The starting design is a 94-residue helical minibinder set against a BLUF domain-containing protein. Nothing here has been measured in a binding experiment: every structure and outcome is computed by a model that predicts structure.

The target's sequence: MPLTRLTYYSTRKIPPQEGFRTIKSILDASIRNNARDGITGYMIFDDRIFAQILEGETAVVSRTYDRIGADPRHGDLVLLERRPQATRAFPNWAMGATLFLDEMKDVMSKRGMTTLDPSKLGPAGVLGLAQALHAREQARKPAQRMPTAR

The starting binder's sequence: MDYYLIALYLSLSSIAKSPELRKLLKKLIRVLDKLSYADEEERPKLKKELSSIFKKFKKKLSPEKFKEFKEIMREFGPERDDFSPIDFDDDDDD

In silico complex, binder last:
């Protein structure tokens, strides 16, 4: 079964007037839908810029990317890489943010950045940053952040 | 960071539209993230910083927008043990 990793970035418009529960529900649905579709990966959020890694069956990843690109809530997608892969880098699909974390400022500074710039990072840099964010989350107490515990 | 903080950031972004308010919102989220893994010695300092941030939002937002801010924080609060009753009670005295 052909596995593909796709890496892209874009800008995101701030949603108008949505409450916390509504937005959390939308993110919950994204986690469920990706799990149903066999998509793993990571979304990095930094203010208005996001970068995402999608891993999965090639046709599914392609359809997911097209659906995201048709969403009027953000700007045009900039593809950084689409390539076949033997294995997955992530066990599930998750998300994190560099914008708010002091230790991620250090990680970004070591890569020559003060703000997230996915075009400067390239696909390897985006993967490395996503893996650092994922590892940070794995090191924290699970009871506070278990996405499946609901 | 868990996605609850991303959801909070997004829900407050419609209120914190100016560059000054967006900087304050980012500081709010950073303090909340630090509280999620703070030990007993760090937690009181972070809670004091959180209270200071709430007072700044009260000063900078219109009464209508500050009411909306409090409602969003009230929705978020049950997801996090550390913020629930004290923050809202303090804000009502002004």
């Amino acid at each position: 079964m052909p596995l593909t990793r796709l890496t892209y970035y874009s800008t995101r418009k701030i949603p108008p007037q949505e409450g916390f529960r509504t937005i959390k529900s939308i993110l919950d649905a994204s986690i469920r839908n990706n799990a149903r579709d066999g998509i793993t990966g990571y979304m990095i959020f930094d203010d208005r810029i996001f970068a995402q890694i999608l891993e999965g069956e090639t046709a599914v990843v392609s359809r997911t990317y097209d659906r995201i690109g048709a969403d009027p809530r953000h700007g045009d997608l900039v593809l950084l890489e689409r390539r076949p892969q033997a294995t997955r880098a992530f066990p599930n699909w998750a998300m994190g943010a560099t914008l708010f974390l002091d230790e991620m400022k250090d990680v970004m500074s070591k890569r020559g950045m003060t703000t997230l710039d996915p075009s400067k990072l390239g696909p390897a840099g985006v993967l490395g940053l996503a893996q650092a964010l994922h590892a940070r989350e794995q090191a924290r107490k699970p009871a506070q952040r278990m996405p499946t515990a609901r | 960071m868990d996605y609850y903080l991303i959801a909070l950031y997004l829900s407050l972004s419609s209120i914190a539209k100016s560059p000054e308010l967006r900087k304050l919102l980012k500081k709010l989220i950073r303090v909340l993230d630090k509280l999620s893994y703070a030990d007993e010695e760090e937690r009181p300092k972070l809670k004091k910083e959180l209270s200071s941030i709430f007072k700044k939002f009260k000063k900078k937002l219109s009464p209508e927008k500050f009411k909306e801010f409090k409602e969003i924080m009230r929705e978020f609060g049950p997801e996090r043990d550390d913020f629930s009753p004290i923050d809202f009670d303090d804000d009502d005295d002004d």

The binder's first helix lies along a largely hydrophobic stretch of the target that includes Phe20, Ile23, Leu27 and Met95. Its second helix reaches the target's Leu99 and Phe100 and forms salt bridges with Asp47, Asp102, Arg136 and Arg140. Its fourth helix meets the target's Phe20 from another side. Each round makes replacements in the binder and is compared with the working design, the best one so far.

What happens when Tyr4Gly and Ser14Met are made in the first helix? Predicted binding is reduced. Glycine gives up the tyrosine's contacts with the target's Phe20 and Lys24, while methionine only grazes Ile14, Gly19 and Ile23 where serine touched Pro16. The binder shifts, and its Tyr3 lets go of the target's Asp28. Glycine also favors helices poorly, which may add to the cost.

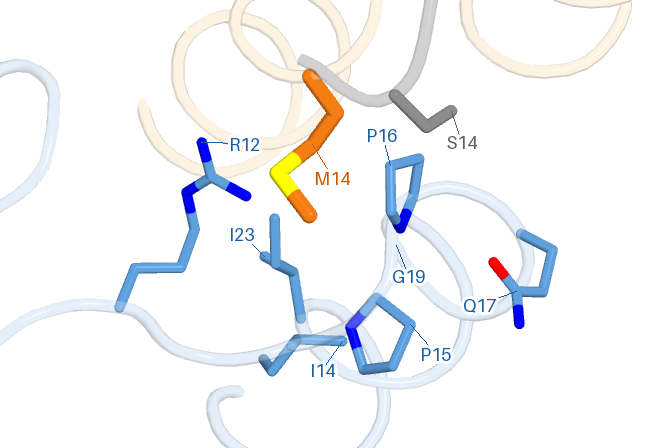
Ser14Met near the target's Ile14, Pro16, Gly19 and Ile23, with the old side chain in gray, the new one in orange and target residues in blue, as in all the close-ups. Each close-up shows one of several predicted models, with close polar atoms joined by dashes; only those that persist from model to model count as bonds in the text.

How does the design fare with Leu8Pro and Glu79Ser? The pair is predicted to be strongly deleterious. Both original residues rest against the target's Phe20, but the model cannot place the variant reliably, so its contacts are unknown. Proline lacks the amide hydrogen a helix needs, making damage to the first helix a plausible cause.

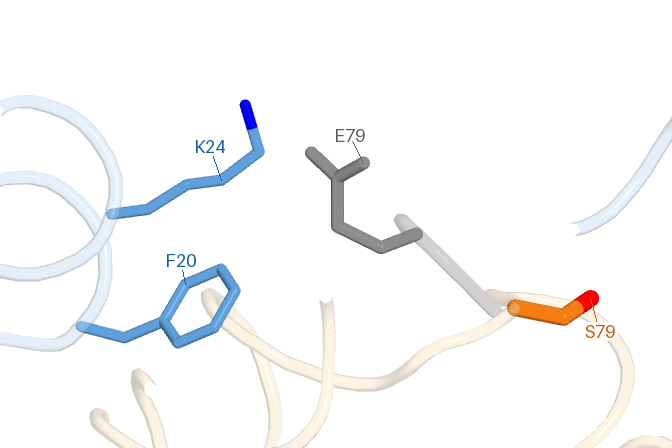
Glu79Ser, overlaid on the earlier design's pose, with the target's Phe20 and Lys24.

What follows from Ala7Val together with Arg22Phe? They are expected to hurt a great deal. The binder's Ala7 nestles among the target's Phe20, Ile23 and Lys24, whereas valine touches only Lys24, suggesting that a branched side chain fits poorly. In the second helix, phenylalanine still lies against the target's Asp47 but cannot reproduce arginine's salt bridge. Either change could be responsible.

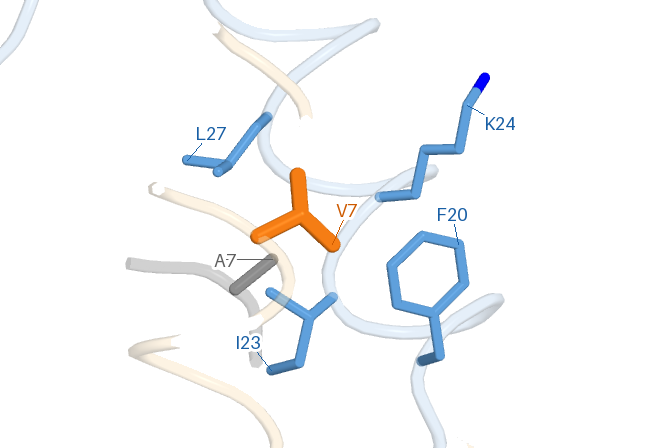
Ala7Val among the target's Phe20, Ile23, Lys24 and Leu27.

Suppose the replacements are Tyr9His and Tyr37Glu? By the model, this variant is much less likely to bind. Histidine keeps the first helix in touch with the target's Leu99 but loses tyrosine's hydrogen bond to Asp47. Glutamate, in the second helix, gains a salt bridge with the target's Arg140. That gain apparently cannot offset the losses, which include the hold of the binder's Tyr3 on Leu27 and Asp28.

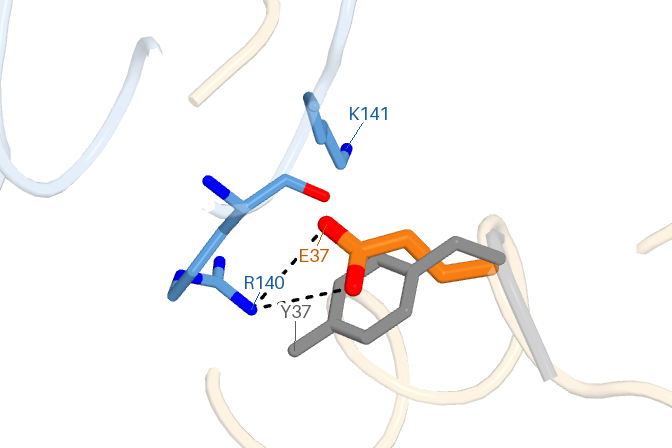
Tyr37Glu beside the target's Arg140 and Lys141, with the old binder overlaid on the new pose.

What is the effect of Arg22Gln and Glu75Trp? They are predicted to weaken binding sharply. Uncharged glutamine loses the salt bridge to the target's Asp47. In the fourth helix, tryptophan spreads over the target's Phe20, Arg21 and Lys24 but drops glutamate's hydrogen bonds to the backbone of Phe20 and Arg21. Added bulk seems a poor trade for these polar links.

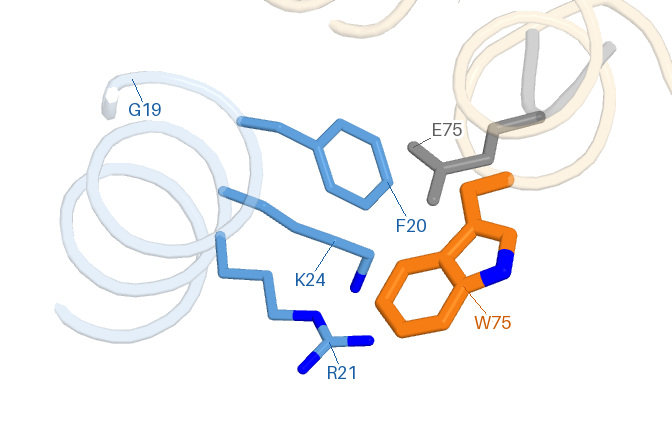
Glu75Trp with the target's Gly19, Phe20, Arg21 and Lys24.

How do the neighboring replacements Leu10Ile and Ser11Met turn out? They are expected to hurt. Isoleucine touches the target's Phe45 in place of Ile23, and methionine extends serine's contact with Gly19 to Phe20 and Ile23. Meanwhile the binder's Ala7 loses Lys24 and its Leu8 loses Phe20, so the new shapes may disturb the seating of the first helix.

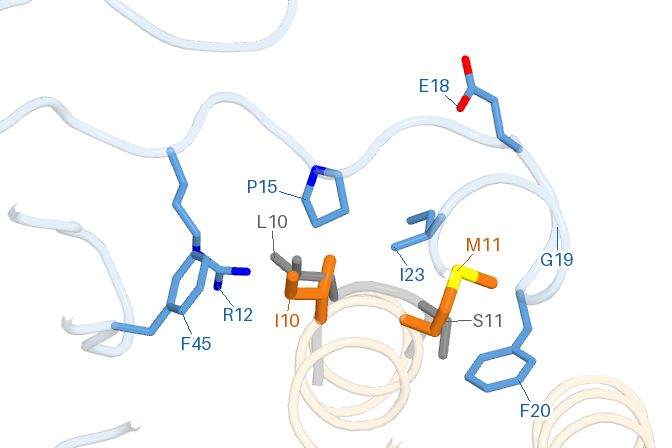
Leu10Ile and Ser11Met near the target's Gly19, Phe20, Ile23 and Phe45.

Where do Tyr37Ser and Glu75Pro leave the design? Predicted binding is reduced. Serine does not reach the target's Arg140 as tyrosine did, and proline makes none of glutamate's contacts with Phe20 and Arg21. The binder settles in a different position, with its Tyr3 leaving Leu27 and Asp28. Losing holds on separate helices probably allows this drift.

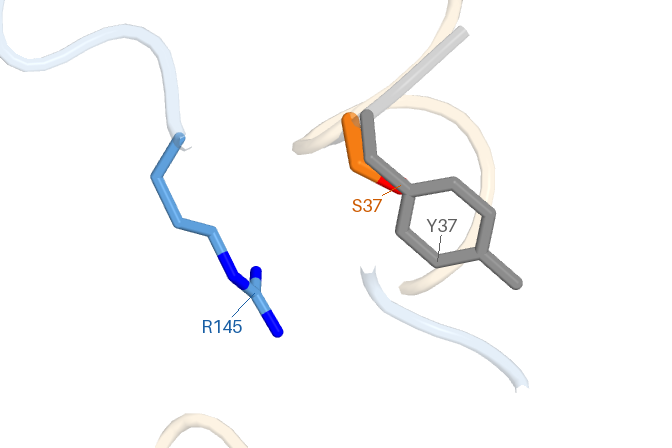
Tyr37Ser and the target's Arg145, with the old binder overlaid on the new pose.

What about Leu10Val with Phe76Tyr? This pair is predicted to be deleterious. Valine retains the target's Ile23 and adds Arg12, and tyrosine in the fourth helix lies against Phe20 just as phenylalanine did. The contacts do not explain the decline, though valine, like isoleucine, branches close to the backbone and suits a helix less well than leucine.

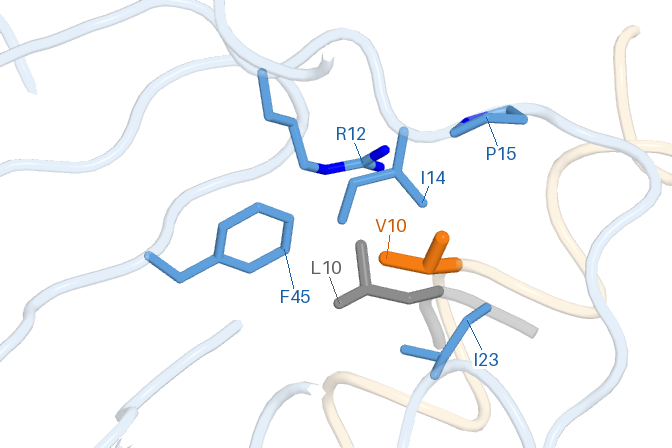
Leu10Val with the target's Arg12, Ile23 and Phe45.

How does the first helix respond to Ala7Ser and Leu8Phe? The model makes binding far less likely. It finds no dependable arrangement for the complex, so any explanation rests on the old contacts. Serine would put a hydroxyl into alanine's snug spot by the target's Phe20 and Ile23, and phenylalanine might crowd Phe20 where leucine fits.

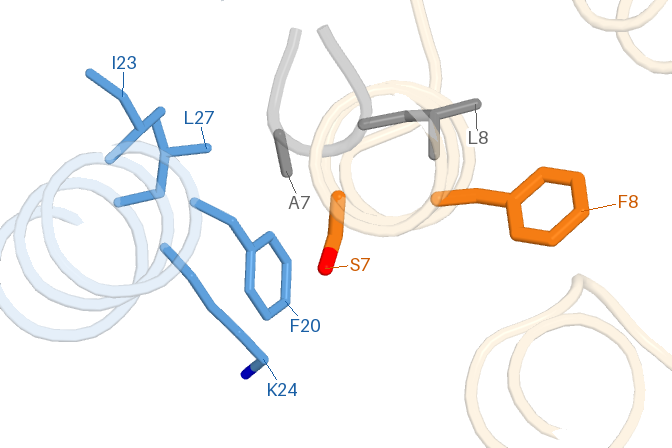
Ala7Ser and Leu8Phe with the target's Phe20, Ile23, Lys24 and Leu27.

What comes of pairing Ala7Val with Leu10Thr? Predicted binding is greatly reduced, and again the binder cannot be positioned with confidence. Both original side chains touch the target's Ile23. Valine may be too bulky at position 7, while threonine brings branching and polarity to a hydrophobic contact at position 10.

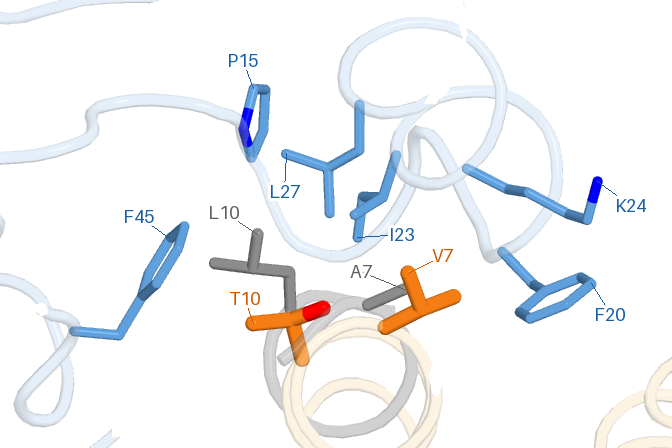
Ala7Val and Leu10Thr near the target's Phe20, Ile23, Leu27 and Phe45.

What do Lys26Met and Glu75Met do? They are predicted to weaken binding severely. Methionine 26, in the second helix, stays against the target's Leu99 but loses the salt bridge to Asp47. Methionine 75 touches the target's Phe20 and Arg21 without hydrogen bonding to their backbone. Since the nonpolar contacts survive, the charged tips appear to matter at one or both sites.

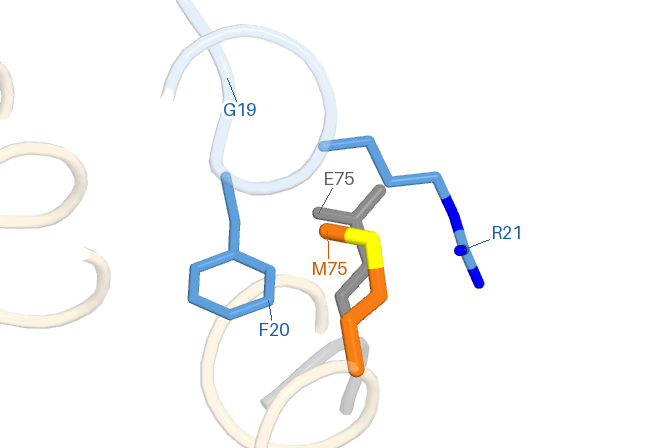
Glu75Met beside the target's Gly19, Phe20 and Arg21.

How do Tyr3Lys and Ser13Val compare with the working design? They are predicted to be neutral. Lysine preserves tyrosine's contacts with the target's Leu27, Ile31 and Met95 and turns the hydrogen bond with Asp28 into a salt bridge. It also sits near the target's positive Lys24, which may cancel the gain. Position 13 makes no lasting contact either way, and the starting design remains the working design.

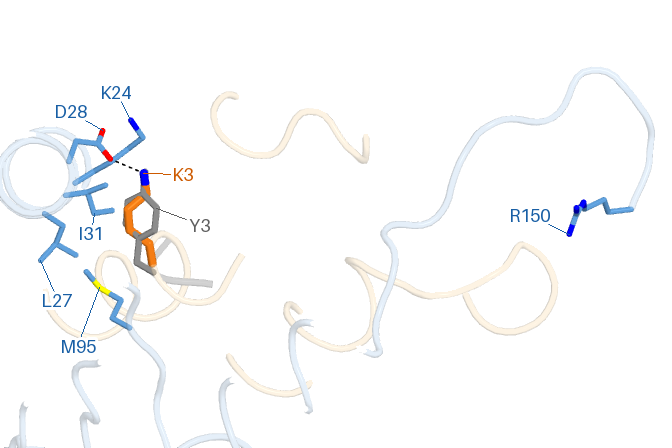
Tyr3Lys with the target's Lys24, Leu27, Asp28, Ile31 and Met95.

What results from Tyr3Val and Pro85Asp? They are expected to help, and both are carried forward. Valine gives up the hydrogen bond to the target's Asp28 and sits against Lys24 and Leu27, while the binder's Ile6 now reaches Leu27 too. A compact side chain may let the first helix settle closer. Position 85, in a loop, has no persistent contact before or after, although an indirect contribution cannot be excluded.

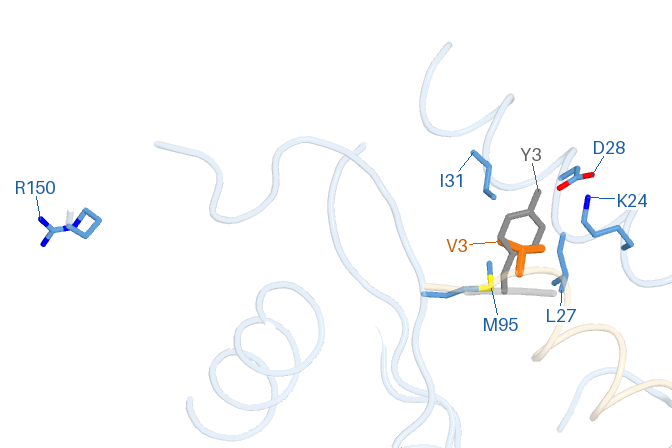
Tyr3Val with the target's Lys24, Leu27, Asp28, Ile31 and Met95.

How does the new working design take Ile15Leu and Pro78Glu? Predicted binding is improved, and both replacements stay. Proline 78 had no regular partner, but glutamate forms a salt bridge from the fourth helix to the target's Arg21. Position 15 remains off the interface, though leucine may steady the first helix, where Leu10 gains the target's Leu27 and Ser11 gains Ile23. This round cannot separate the two contributions.

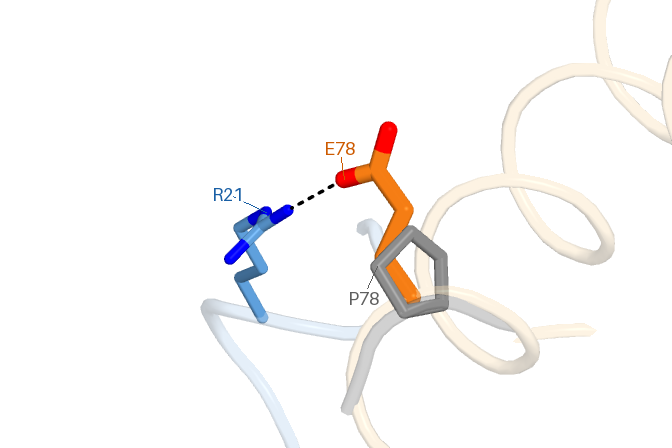
Pro78Glu and the target's Arg21.

What is the outcome of Ser11Ala and Glu79Asp? Predicted binding is essentially unchanged, so neither is kept. Alanine touches the target's Phe20 instead of Ile23. Aspartate loses glutamate's contact with Phe20 but preserves the salt bridge that position 79 now makes with Arg21. Keeping one residue small and the other acidic appears sufficient.

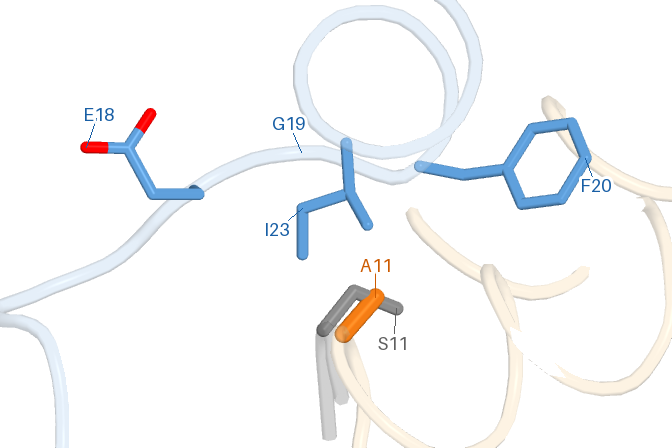
Ser11Ala near the target's Gly19, Phe20 and Ile23.

What if the binder receives Val3Ile and Leu35Gln? The pair is predicted to be neutral and is not adopted. In the working design, valine touches the target's Lys24, Leu27, Ile31 and Met95; isoleucine covers much the same patch, exchanging Met95 for Asp28. Position 35, in the second helix, stays clear of the target with either side chain.

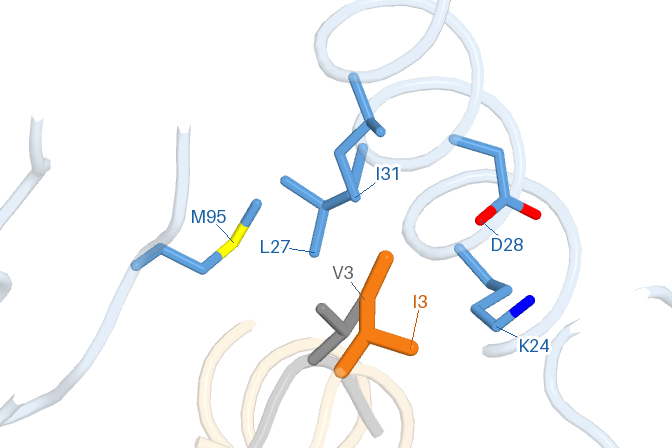
Val3Ile with the target's Lys24, Leu27, Asp28, Ile31 and Met95.

How do Tyr9Lys and Lys26Arg play out? By the model, the variant is less likely to bind. Lysine 9 loses tyrosine's contact with the target's Leu99 and its hydrogen bond, now to the backbone of Asp47. The original Lys26 pairs with the target's Asp46 at this stage, but arginine turns to Asp102 and comes near the like-charged Lys105. The binder shifts, suggesting that preserving charge alone does not hold this region in place.

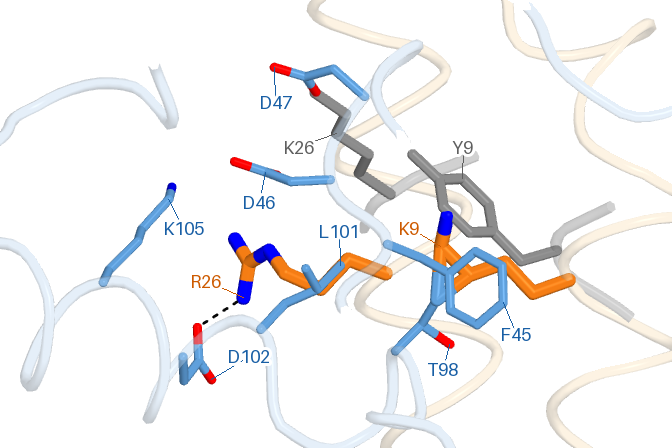
Tyr9Lys and Lys26Arg with the target's Asp46, Asp47, Leu101, Asp102 and Lys105.

What happens with Val3Tyr and Glu75Leu? They are predicted to weaken binding. Tyrosine regains its hydrogen bond to the target's Asp28, but the binder's Leu10 loses Leu27. Leucine 75 touches only Arg21, giving up both the contact with Phe20 and the hydrogen bond to its backbone. The decline fits earlier rounds at both positions and cannot be assigned to just one.

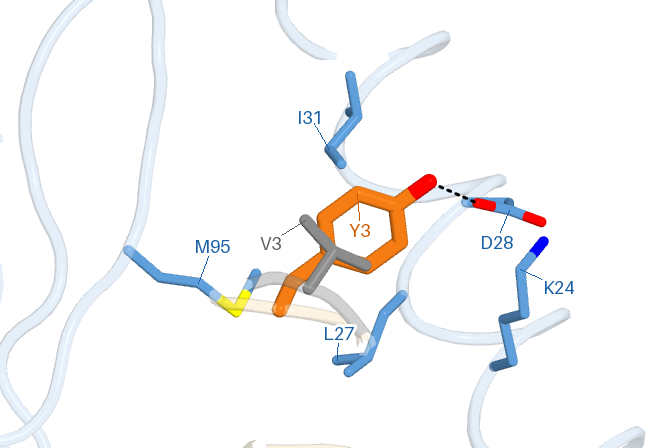
Val3Tyr with the target's Lys24, Leu27, Asp28, Ile31 and Met95.

The best design overall carries Tyr3Val, Ile15Leu, Pro78Glu and Pro85Asp. Its predicted binding is greatly improved over the start, and the model is confident in its interface.

Its sequence: MDVYLIALYLSLSSLAKSPELRKLLKKLIRVLDKLSYADEEERPKLKKELSSIFKKFKKKLSPEKFKEFKEIMREFGEERDDFSDIDFDDDDDD

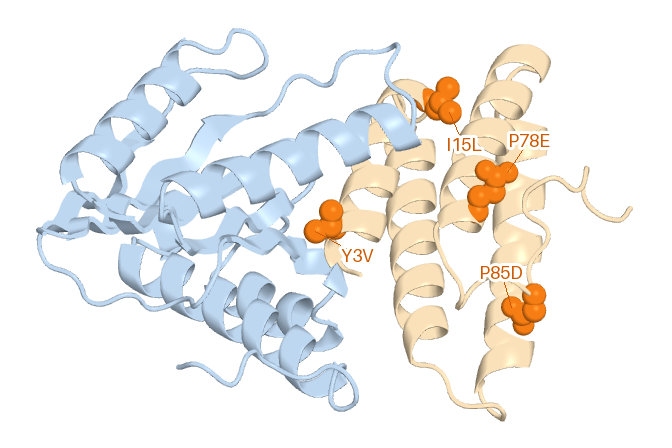
The final complex, with the target in pale blue, the binder in pale orange and the side chains that differ from the start as orange spheres.

Because replacements came in pairs, the lessons for single positions are inferences. The predictions favor a closely fitted first helix, with valine or isoleucine at position 3 against the target's Leu27 and Ile31, and Ile6 reaching Phe45, Met95 and Phe100. They favor alanine at 7, leucine at 8 and 10, and a small residue at 11 around the target's Phe20 and Ile23, with Tyr4 against Lys24 and Tyr9 linking Asp47 and Leu99.

Around this core, the predictions favor complementary charges. The binder's Arg22, Lys26 and Arg30 meet the target's Asp47, Asp46 and Asp102, while Asp33 pairs with Arg136 and Arg140, beside Tyr37. In the fourth helix, Glu75 hydrogen bonds to the backbone of the target's Phe20, Phe76 rests against that residue, and acidic side chains at 78 and 79 engage Arg21.

The model disfavors variants that enlarge Ala7, branch position 10 near the backbone, put glycine or proline on the first helix's binding face, replace Tyr9 or Tyr37, or remove the charge at 22, 26 or 75. Extra hydrophobic contact is not expected to make up for losing those polar links.